# Side-chain replacements in a nanobody against a Sphingomonas DUF4019 protein

Target, the DUF4019 domain-containing protein from Sphingomonas: MFSNLIVAVSALVVADPSNVAVEAAAGEWVALVDQQKWADSWSEAGALFRSQITSVQWAAAVQPVRTPLGVVHSRKLQKVTPTKSLPGAPDGDYRIVEFRTAFANKADAFETVILAREASGWAVNGYFVR

Starting nanobody, numbered sequentially along the chain: QVQLQESGGGLVQAGGSLRLSCAASGTDFEIPMMGWYRQAPGKERELVAGIINDVSKNYADSVKGRFTISRDNAKNTVYLQMNSLKPEDTAVYYCAVMASFEDEDQPYETYWGQGTQVTVSS

Predicted starting complex, target first:
């Protein structure tokens, strides 16, 4: 706990603006996947992601992972992990966003959204479910 | 834990070929992201090639058309086929993986190999 000038600094220290933006970006993007908008989820992903996989390849990869799971009942943020080293990608500024998610056909799942910092903001670079 | 075993480095004449292998061993893990990096003396480490989920591949501009990354999921092994080697390719090559474990709350961890030397003589 800190002084009166700290009141403004303490408010900033309590909330990390990059984590708020990261959570928002991950949640907004995964909602496209929830709606089975595979092509939109590709086009709204980051430039690095789109350079490494075509829209058709992405839809073919994500549809068999998500469709059998059914609708989302709940999704809770578990962790945001910053990293500069992401195997298979150039060194950069990344966030690994982990959700604990209940699907109709899998009650205890984990979703991982990888975000990369781009000039326009945080952009999706990967998505995994287990 | 995941342990990485790199192999296939060595001395080769310019224009030659080498195939690097990186075998991952451990229990109950998946590897969604893998890559090869290299570092020459006095230089920063750079990505050479990456593979994500078997389909998404990325190459450094300096190696495009000469190097090919691939993986064998049955062996948990990633390969780097290096053709038309140049003296500029001389470096220590490192394998890196991001592994996911089924029974952990934080499933992803990054692992690095110890490196294998590639020397291309002119």
């Amino acid at each position: 706990m800190f002084s009166n000038l700290i009141v403004a600094v303490s408010a900033l220290v309590v909330a990390d603006p990059s984590n708020v933006a990261v959570e928002a970006a991950a949640g907004e993007w995964v909602a496209l996947v929830d709606q089975q908008k595979w092509a939109d989820s590709w086009s709204e992903a980051g430039a690095l992601f789109r350079s490494q996989i075509t829209s058709v390849q992405w839809a073919a990869a994500v549809q068999p992972v998500r469709t059998p799971l059914g609708v989302v009942h709940s999704r809770k943020l578990q962790k945001v992990t910053p990293t500069k080293s992401l195997p298979g990608a150039p060194d950069g500024d990344y966030r690994i966003v982990e959700f604990r998610t209940a699907f109709a056909n899998k009650a205890d799942a984990f979703e991982t959204v990888i975000l990369a910092r781009e000039a326009s903001g945080w952009a999706v670079n990967g998505y995994f479910v287990r | 834990q995941v342990q990485l075993q790199e192999s296939g480095g060595g001395l080769v004449q310019a224009g030659g070929s080498l195939r690097l292998s990186c075998a991952a061993s451990g229990t109950d893990f998946e590897i969604p992201m893998m890559g090869w990096y290299r570092q020459a003396p006095g230089k920063e480490r750079e990505l050479v090639a990456g593979i994500i989920n078997d389909v998404s591949k990325n190459y450094a501009d300096s190696v495009k058309g000469r190097f090919t990354i691939s993986r064998d999921n049955a062996k948990n092994t990633v390969y780097l086929q290096m053709n038309s080697l140049k003296p500029e390719d001389t470096a220590v090559y490192y394998c890196a993986v991001m592994a996911s474990f089924e029974d952990e709350d934080q499933p992803y961890e990054t692992y690095w190999g110890q490196g294998t030397q590639v020397t291309v003589s002119s």

All structures and effects on binding were computed rather than measured, and reflect how a predictive model judged the interface.

## Round 1

Replacing proline 32 to leucine (CDR1), asparagine 58 to tyrosine (CDR2) and methionine 98 to tyrosine (CDR3) was predicted to be neutral. Leu32 lay against target Phe128, as proline had. Tyr58 traded target Gln52 for Pro90, and Tyr98 added target Ile96 to Leu86 and Pro87. Binder Arg45 lost its salt bridge to target Asp91, possibly offsetting the extra packing. The starting design remained the baseline.

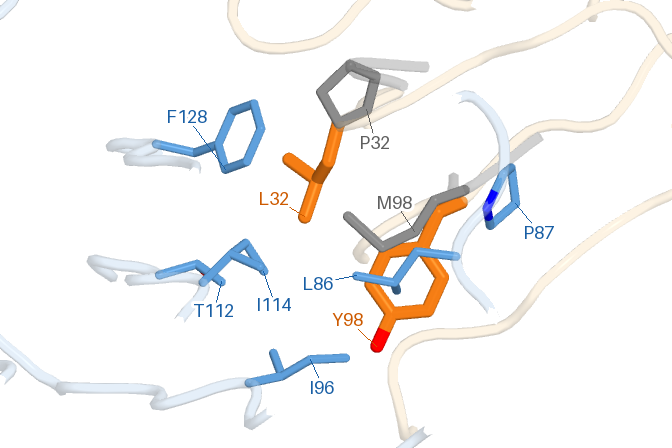
Methionine 98 to tyrosine and proline 32 to leucine, with old side chains gray, new ones orange, and target residues including Leu86, Pro87 and Phe128 blue. Dashes in these pictures mark polar contacts in a single prediction; the discussion ignores those that don't recur across predictions.

## Round 2

Two CDR3 replacements, methionine 98 to leucine and glutamate 102 to aspartate, were expected to help and were carried forward. Leu98 kept target Pro87 but let go of Leu86, while Asp102 gave up a faint contact with target Arg130. Binder Arg45 and the Tyr108 backbone gained hydrogen bonds to target Ser85 and Glu98, respectively, so the benefit may have been indirect.

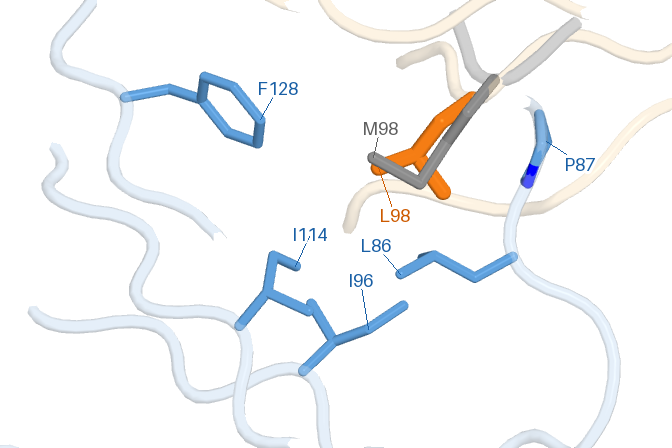
Methionine 98 to leucine, with target Leu86, Pro87 and Ile96.

## Round 3

In CDR2, asparagine 53 to glutamate and aspartate 54 to leucine gave higher predicted affinity and a new baseline. Glu53 stayed against target Phe128. Asp54 had lacked a steady partner, whereas Leu54 reached target Trp58, Ala61 and Val65. Covering this nonpolar helical surface, which offers a carboxylate little, was a plausible source of the gain, though neither replacement was tested alone.

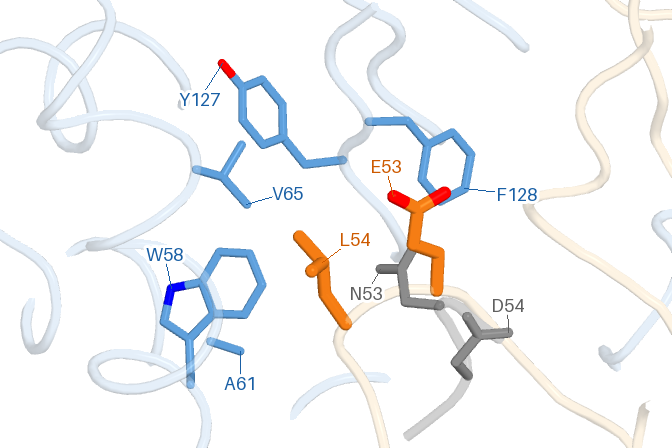
Aspartate 54 to leucine and asparagine 53 to glutamate, with target Trp58, Ala61, Val65 and Phe128 and the old binder laid onto the new pose.

## Round 4

Methionine 33 to tyrosine (CDR1) with valine 97 to methionine (CDR3) was predicted to diminish binding sharply. Met33 had touched target Leu86, Pro87, Ile114 and Phe128. Tyr33 exchanged Phe128 for Ala89 and hydrogen-bonded to target Asn125, while binder position 97 stayed peripheral. The framework lost its salt bridge to target Asp91 and its hydrogen bond to Ala89, suggesting that added bulk unsettled the fit. Neither replacement was kept.

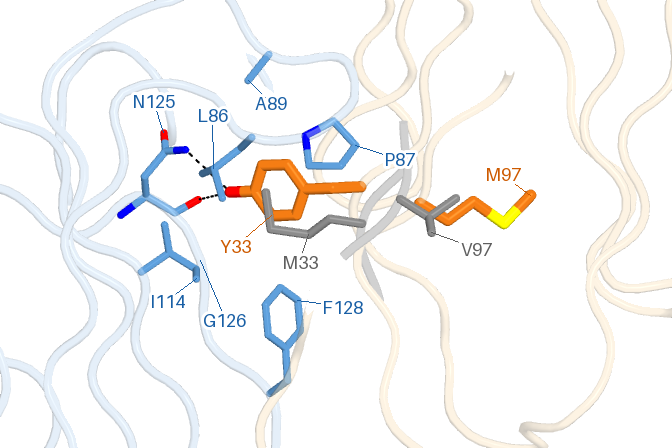
Methionine 33 to tyrosine and valine 97 to methionine, with target Pro87, Ala89 and Asn125.

## Round 5

With isoleucine 52 to threonine (CDR2) and aspartate 105 to serine (CDR3), the nanobody was less likely to bind, by the model, and the baseline stood. Ile52 had rested on target Gly88 and Phe128, but the smaller, more polar threonine made no lasting contact. Neighbouring Glu53 also left Phe128. Ser105 preserved the contact with target Phe110, making lost CDR2 packing the likelier cause.

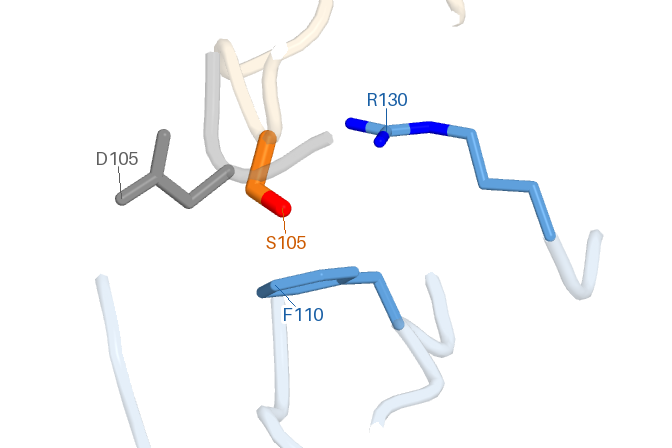
Aspartate 105 to serine, with target Phe110 and Arg130.

## Round 6

Glycine 50 to arginine and serine 56 to lysine in CDR2, plus tyrosine 108 to arginine in CDR3, were expected to hurt severely and were dropped. The model could not place the variant reliably. In the baseline, Gly50 grazed target Gly88, Ser56 bonded to the target Gln52 backbone, and Tyr108 met target Glu98, Thr112 and Arg130. Crowding near Gly88 or repulsion from Arg130 was conceivable.

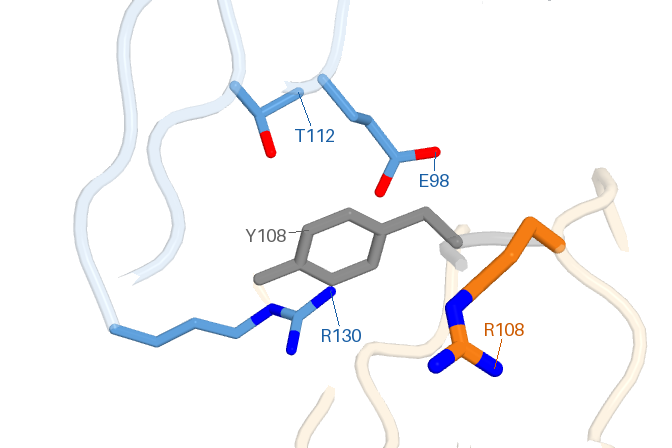
Tyrosine 108 to arginine, with target Glu98, Thr112 and Arg130 and the variant laid onto the earlier design's pose.

## Round 7

Glycine 35 to asparagine (CDR1) and leucine 98 to isoleucine (CDR3) left predicted affinity far lower, so the baseline was retained. No dependable binding geometry emerged. Gly35 had sat at the edge of target Pro87 and Gly88, with Leu98 against the same proline. There may have been too little room for a new side chain or for branching nearer the backbone.

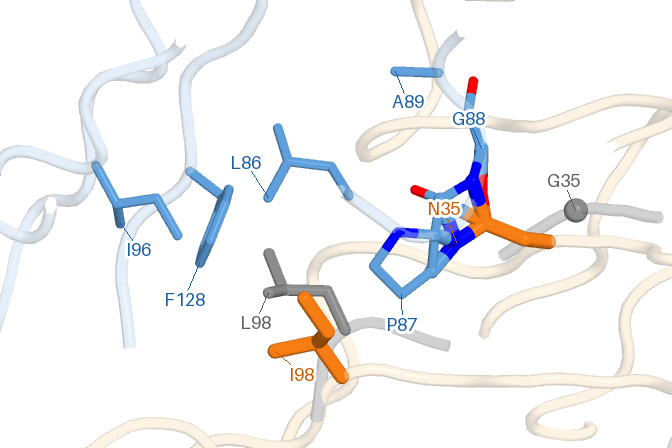
Glycine 35 to asparagine and leucine 98 to isoleucine, with target Leu86, Pro87 and Gly88.

## Round 8

Glycine 35 to alanine (CDR1) with aspartate 102 to alanine (CDR3) was predicted to be strongly deleterious and was discarded. Ala35 pressed on target Pro87, while binder Met33 and Leu47 lost target Ile114 and Pro90, respectively. Ala102 shed only a marginal contact with target Arg130. Together with round 7, this suggested that even a methyl group at position 35 disturbed the seating of the target loop.

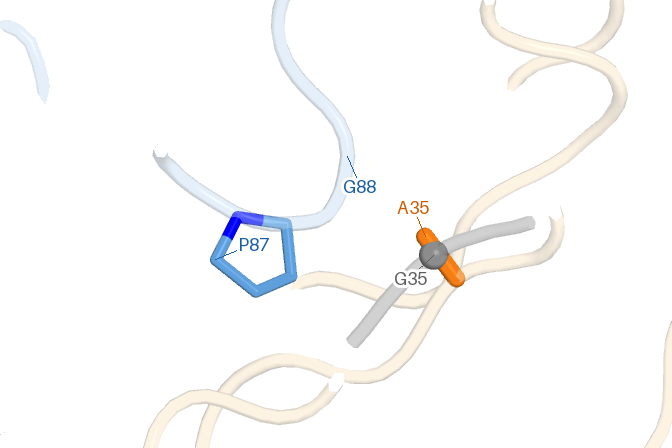
Glycine 35 to alanine, with target Pro87 and Gly88.

## Round 9

The CDR2 pair isoleucine 52 to leucine and leucine 54 to phenylalanine was predicted to diminish binding, leaving the baseline unchanged. Phe54 kept the helical contacts and added target Tyr127. Leu52, however, lost target Gly88 and Phe128 and only brushed Gln52 and Pro87. With threonine also losing those contacts in round 5, isoleucine's shape seemed to matter alongside its hydrophobicity.

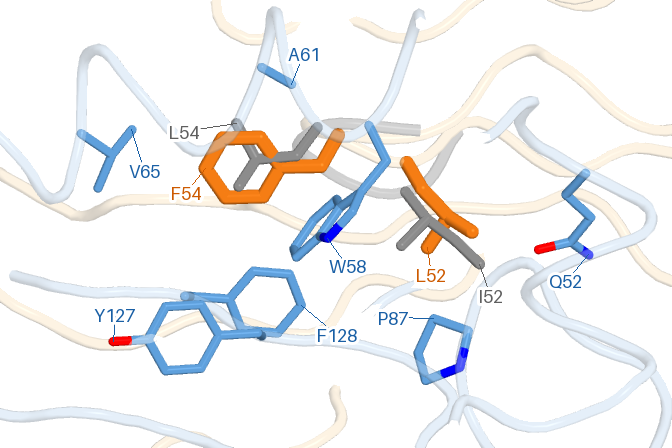
Leucine 54 to phenylalanine and isoleucine 52 to leucine, with target Trp58, Val65, Tyr127 and Phe128.

## Round 10

Leucine 98 to alanine and aspartate 105 to tyrosine, both in CDR3, made binding much less likely, by the model, and were set aside. Ala98 still touched target Pro87, though with less nonpolar surface to offer. Tyr105 extended from target Phe110 to Gln78 and Arg130, but binder Tyr108 lost its backbone hydrogen bond to target Glu98. Either an underfilled site or a displaced CDR3 could have been responsible.

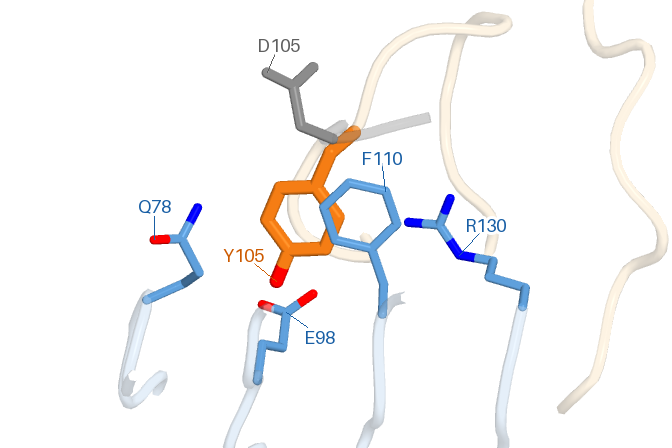
Aspartate 105 to tyrosine, with target Gln78, Phe110 and Arg130.

## Round 11

Methionine 33 to asparagine and methionine 34 to valine in CDR1, with serine 100 to glutamine in CDR3, were predicted to boost binding. All three entered the baseline. Asn33 traded broad nonpolar packing for a hydrogen bond to the target Pro87 backbone, while still touching that residue. A short amide plausibly suited this loop. Val34 and Gln100 made only glancing contacts. Elsewhere, binder Glu53 gained a salt bridge to target Arg130, Leu98 reached target Leu86, and the Asp105 backbone bonded to target Lys79.

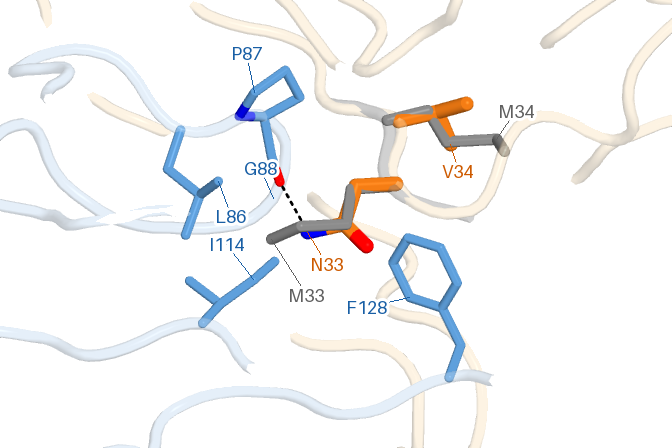
Methionine 33 to asparagine and methionine 34 to valine, with target Leu86, Pro87 and Gly88.

## Round 12

Valine 34 to methionine (CDR1) and tyrosine 108 to leucine (CDR3) were expected to hurt and were not adopted. Met34 gained a backbone hydrogen bond with target Gly88, and Leu108 added target Ile96 and Thr112 to Glu98 and Phe128. However, binder Glu53 lost its salt bridge and Leu98 lost target Leu86, which perhaps outweighed those additions.

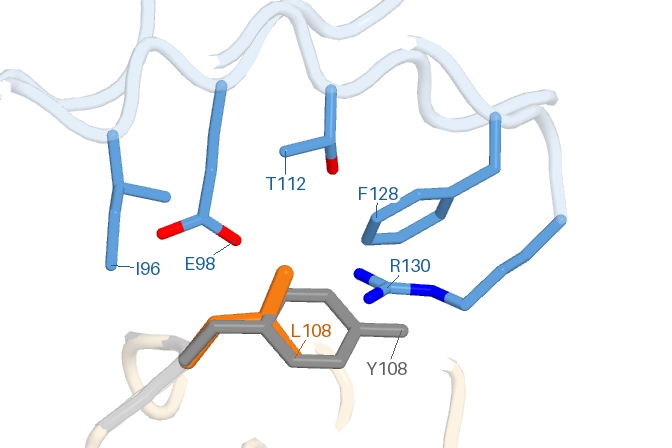
Tyrosine 108 to leucine, with target Ile96, Glu98, Thr112 and Phe128.

## Round 13

After proline 32 to lysine and valine 34 to methionine, both in CDR1, predicted affinity was much lower, and the baseline held. Lys32 still met target Phe128, and Met34 remained marginal. In CDR2, though, Glu53 lost its salt bridge and Leu54 left target Trp58 and Val65. Binder Glu104 paired with target Arg100 but approached the like-charged Asp108. Losing proline's rigidity may have rearranged the binder's loops.

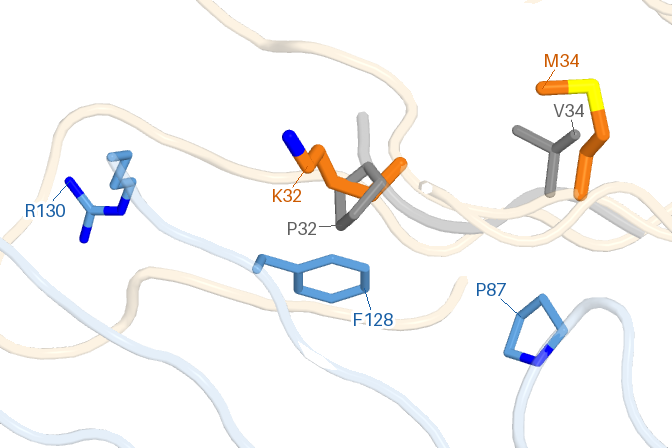
Proline 32 to lysine and valine 34 to methionine, with target Pro87, Phe128 and Arg130.

## Round 14

Valine 34 to methionine (CDR1), lysine 57 to threonine (CDR2) and glutamine 106 to glycine (CDR3) left predicted affinity about level and were not carried forward. None of these positions engaged the target more than lightly, before or after. Met34 thus appeared tolerable, pointing toward Leu108 and Lys32 as the likelier liabilities in rounds 12 and 13.

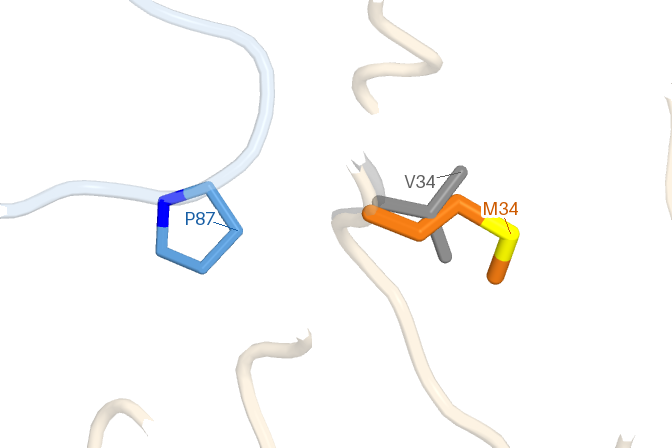
Valine 34 to methionine, with target Pro87.

## Round 15

Isoleucine 31 to tyrosine (CDR1), glutamate 53 to leucine (CDR2) and threonine 110 to histidine (CDR3) were predicted to be highly deleterious and were rejected. The modelled complex was too uncertain to reveal a cause. Ile31 had only skimmed target Arg130, but leucine could not supply Glu53's salt bridge to it. Histidine may also have fitted poorly where Thr110 had bonded to the target Ser85 backbone and touched Pro87.

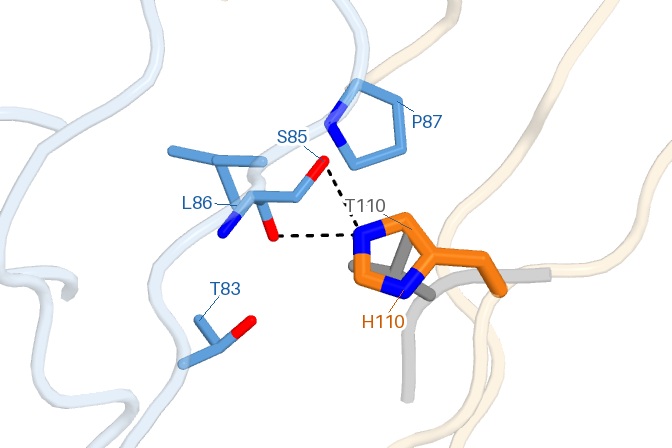
Threonine 110 to histidine, with target Thr83, Ser85 and Pro87.

## Round 16

Three CDR3 replacements, glutamate 104 to aspartate, proline 107 to threonine and tyrosine 108 to leucine, lowered predicted affinity, so the baseline stayed. The shorter Asp104 lost target Phe110, while Thr107 kept target Lys79. Leu108 retained its backbone bond and lay against target Thr112, Phe128 and Arg130. As in round 12, Glu53's salt bridge and Leu98's contact with target Leu86 disappeared, suggesting that Tyr108 supported both.

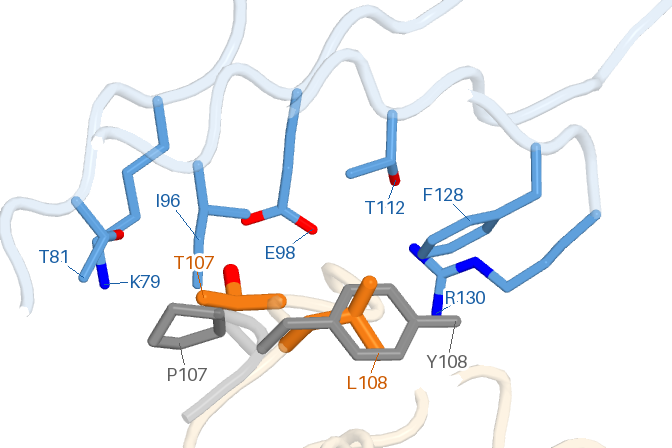
Tyrosine 108 to leucine and proline 107 to threonine, with target Lys79, Glu98, Phe128 and Arg130.

## Round 17

Isoleucine 51 to leucine and glutamate 53 to aspartate in CDR2, with tyrosine 108 to lysine in CDR3, were expected to hurt greatly and were not kept. Leu51 remained peripheral. Lys108 formed a salt bridge with target Glu98, while Asp53 touched target Phe49 and Phe128 without bridging to Arg130. The binder shifted, and framework Tyr37 lost target Leu86, Pro87 and Ala89. The new charge pair apparently could not compensate.

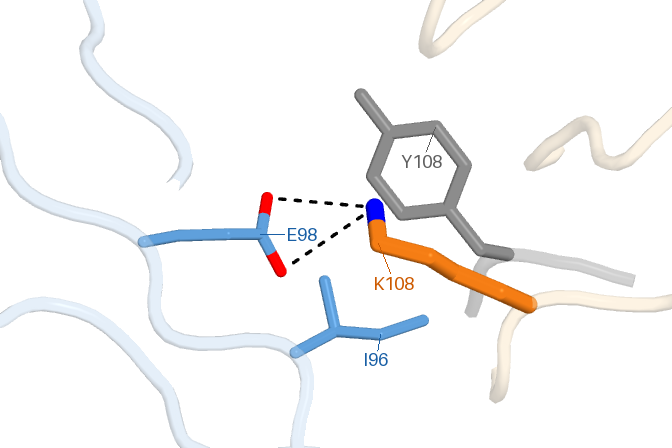
Tyrosine 108 to lysine, with target Ile96 and Glu98 and the old binder laid onto the new pose.

## Final design

The best design overall was the baseline from round 11: QVQLQESGGGLVQAGGSLRLSCAASGTDFEIPNVGWYRQAPGKERELVAGIIELVSKNYADSVKGRFTISRDNAKNTVYLQMNSLKPEDTAVYYCAVLAQFDDEDQPYETYWGQGTQVTVSS

It carried Asn33, Val34, Glu53, Leu54, Leu98, Gln100 and Asp102, accumulated in rounds 2, 3 and 11. By the model, it was far more likely to bind than the starting nanobody, and its interface was predicted with confidence.

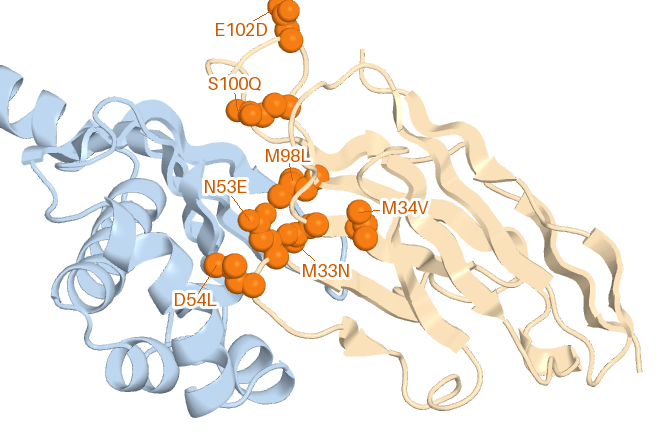
The whole final complex, with the target pale blue, the binder pale orange and side chains that differ from the start as orange spheres.

## What the predictions favored

Because replacements always came in groups, individual preferences were inferred. The predictions favored a close fit around the target loop from Ser85 to Asp91. Binder Asn33, Tyr37 and Thr110 supplied hydrogen bonds to its backbone, Leu47 and Leu98 supplied nonpolar packing, and Arg45 supplied a positive charge for Asp91. Glycine at binder position 35 appeared to leave the loop room.

Beyond that loop, they favored isoleucine at binder position 52 against target Gly88, glutamate at 53 to reach target Arg130, and a hydrophobic residue such as leucine at 54 against target Trp58 and Val65. Beside target Phe128, they preferred the binder's rigid Pro32 and aromatic Tyr108.

The predictions disfavored variants with a side chain at binder position 35, tyrosine at 33, lysine at 32, threonine or leucine at 52, leucine or aspartate at 53, alanine or isoleucine at 98, and leucine or a positive charge at 108. Extra contacts brought no predicted benefit when they came at the cost of the framework's hold on the target loop or the salt bridge to target Arg130.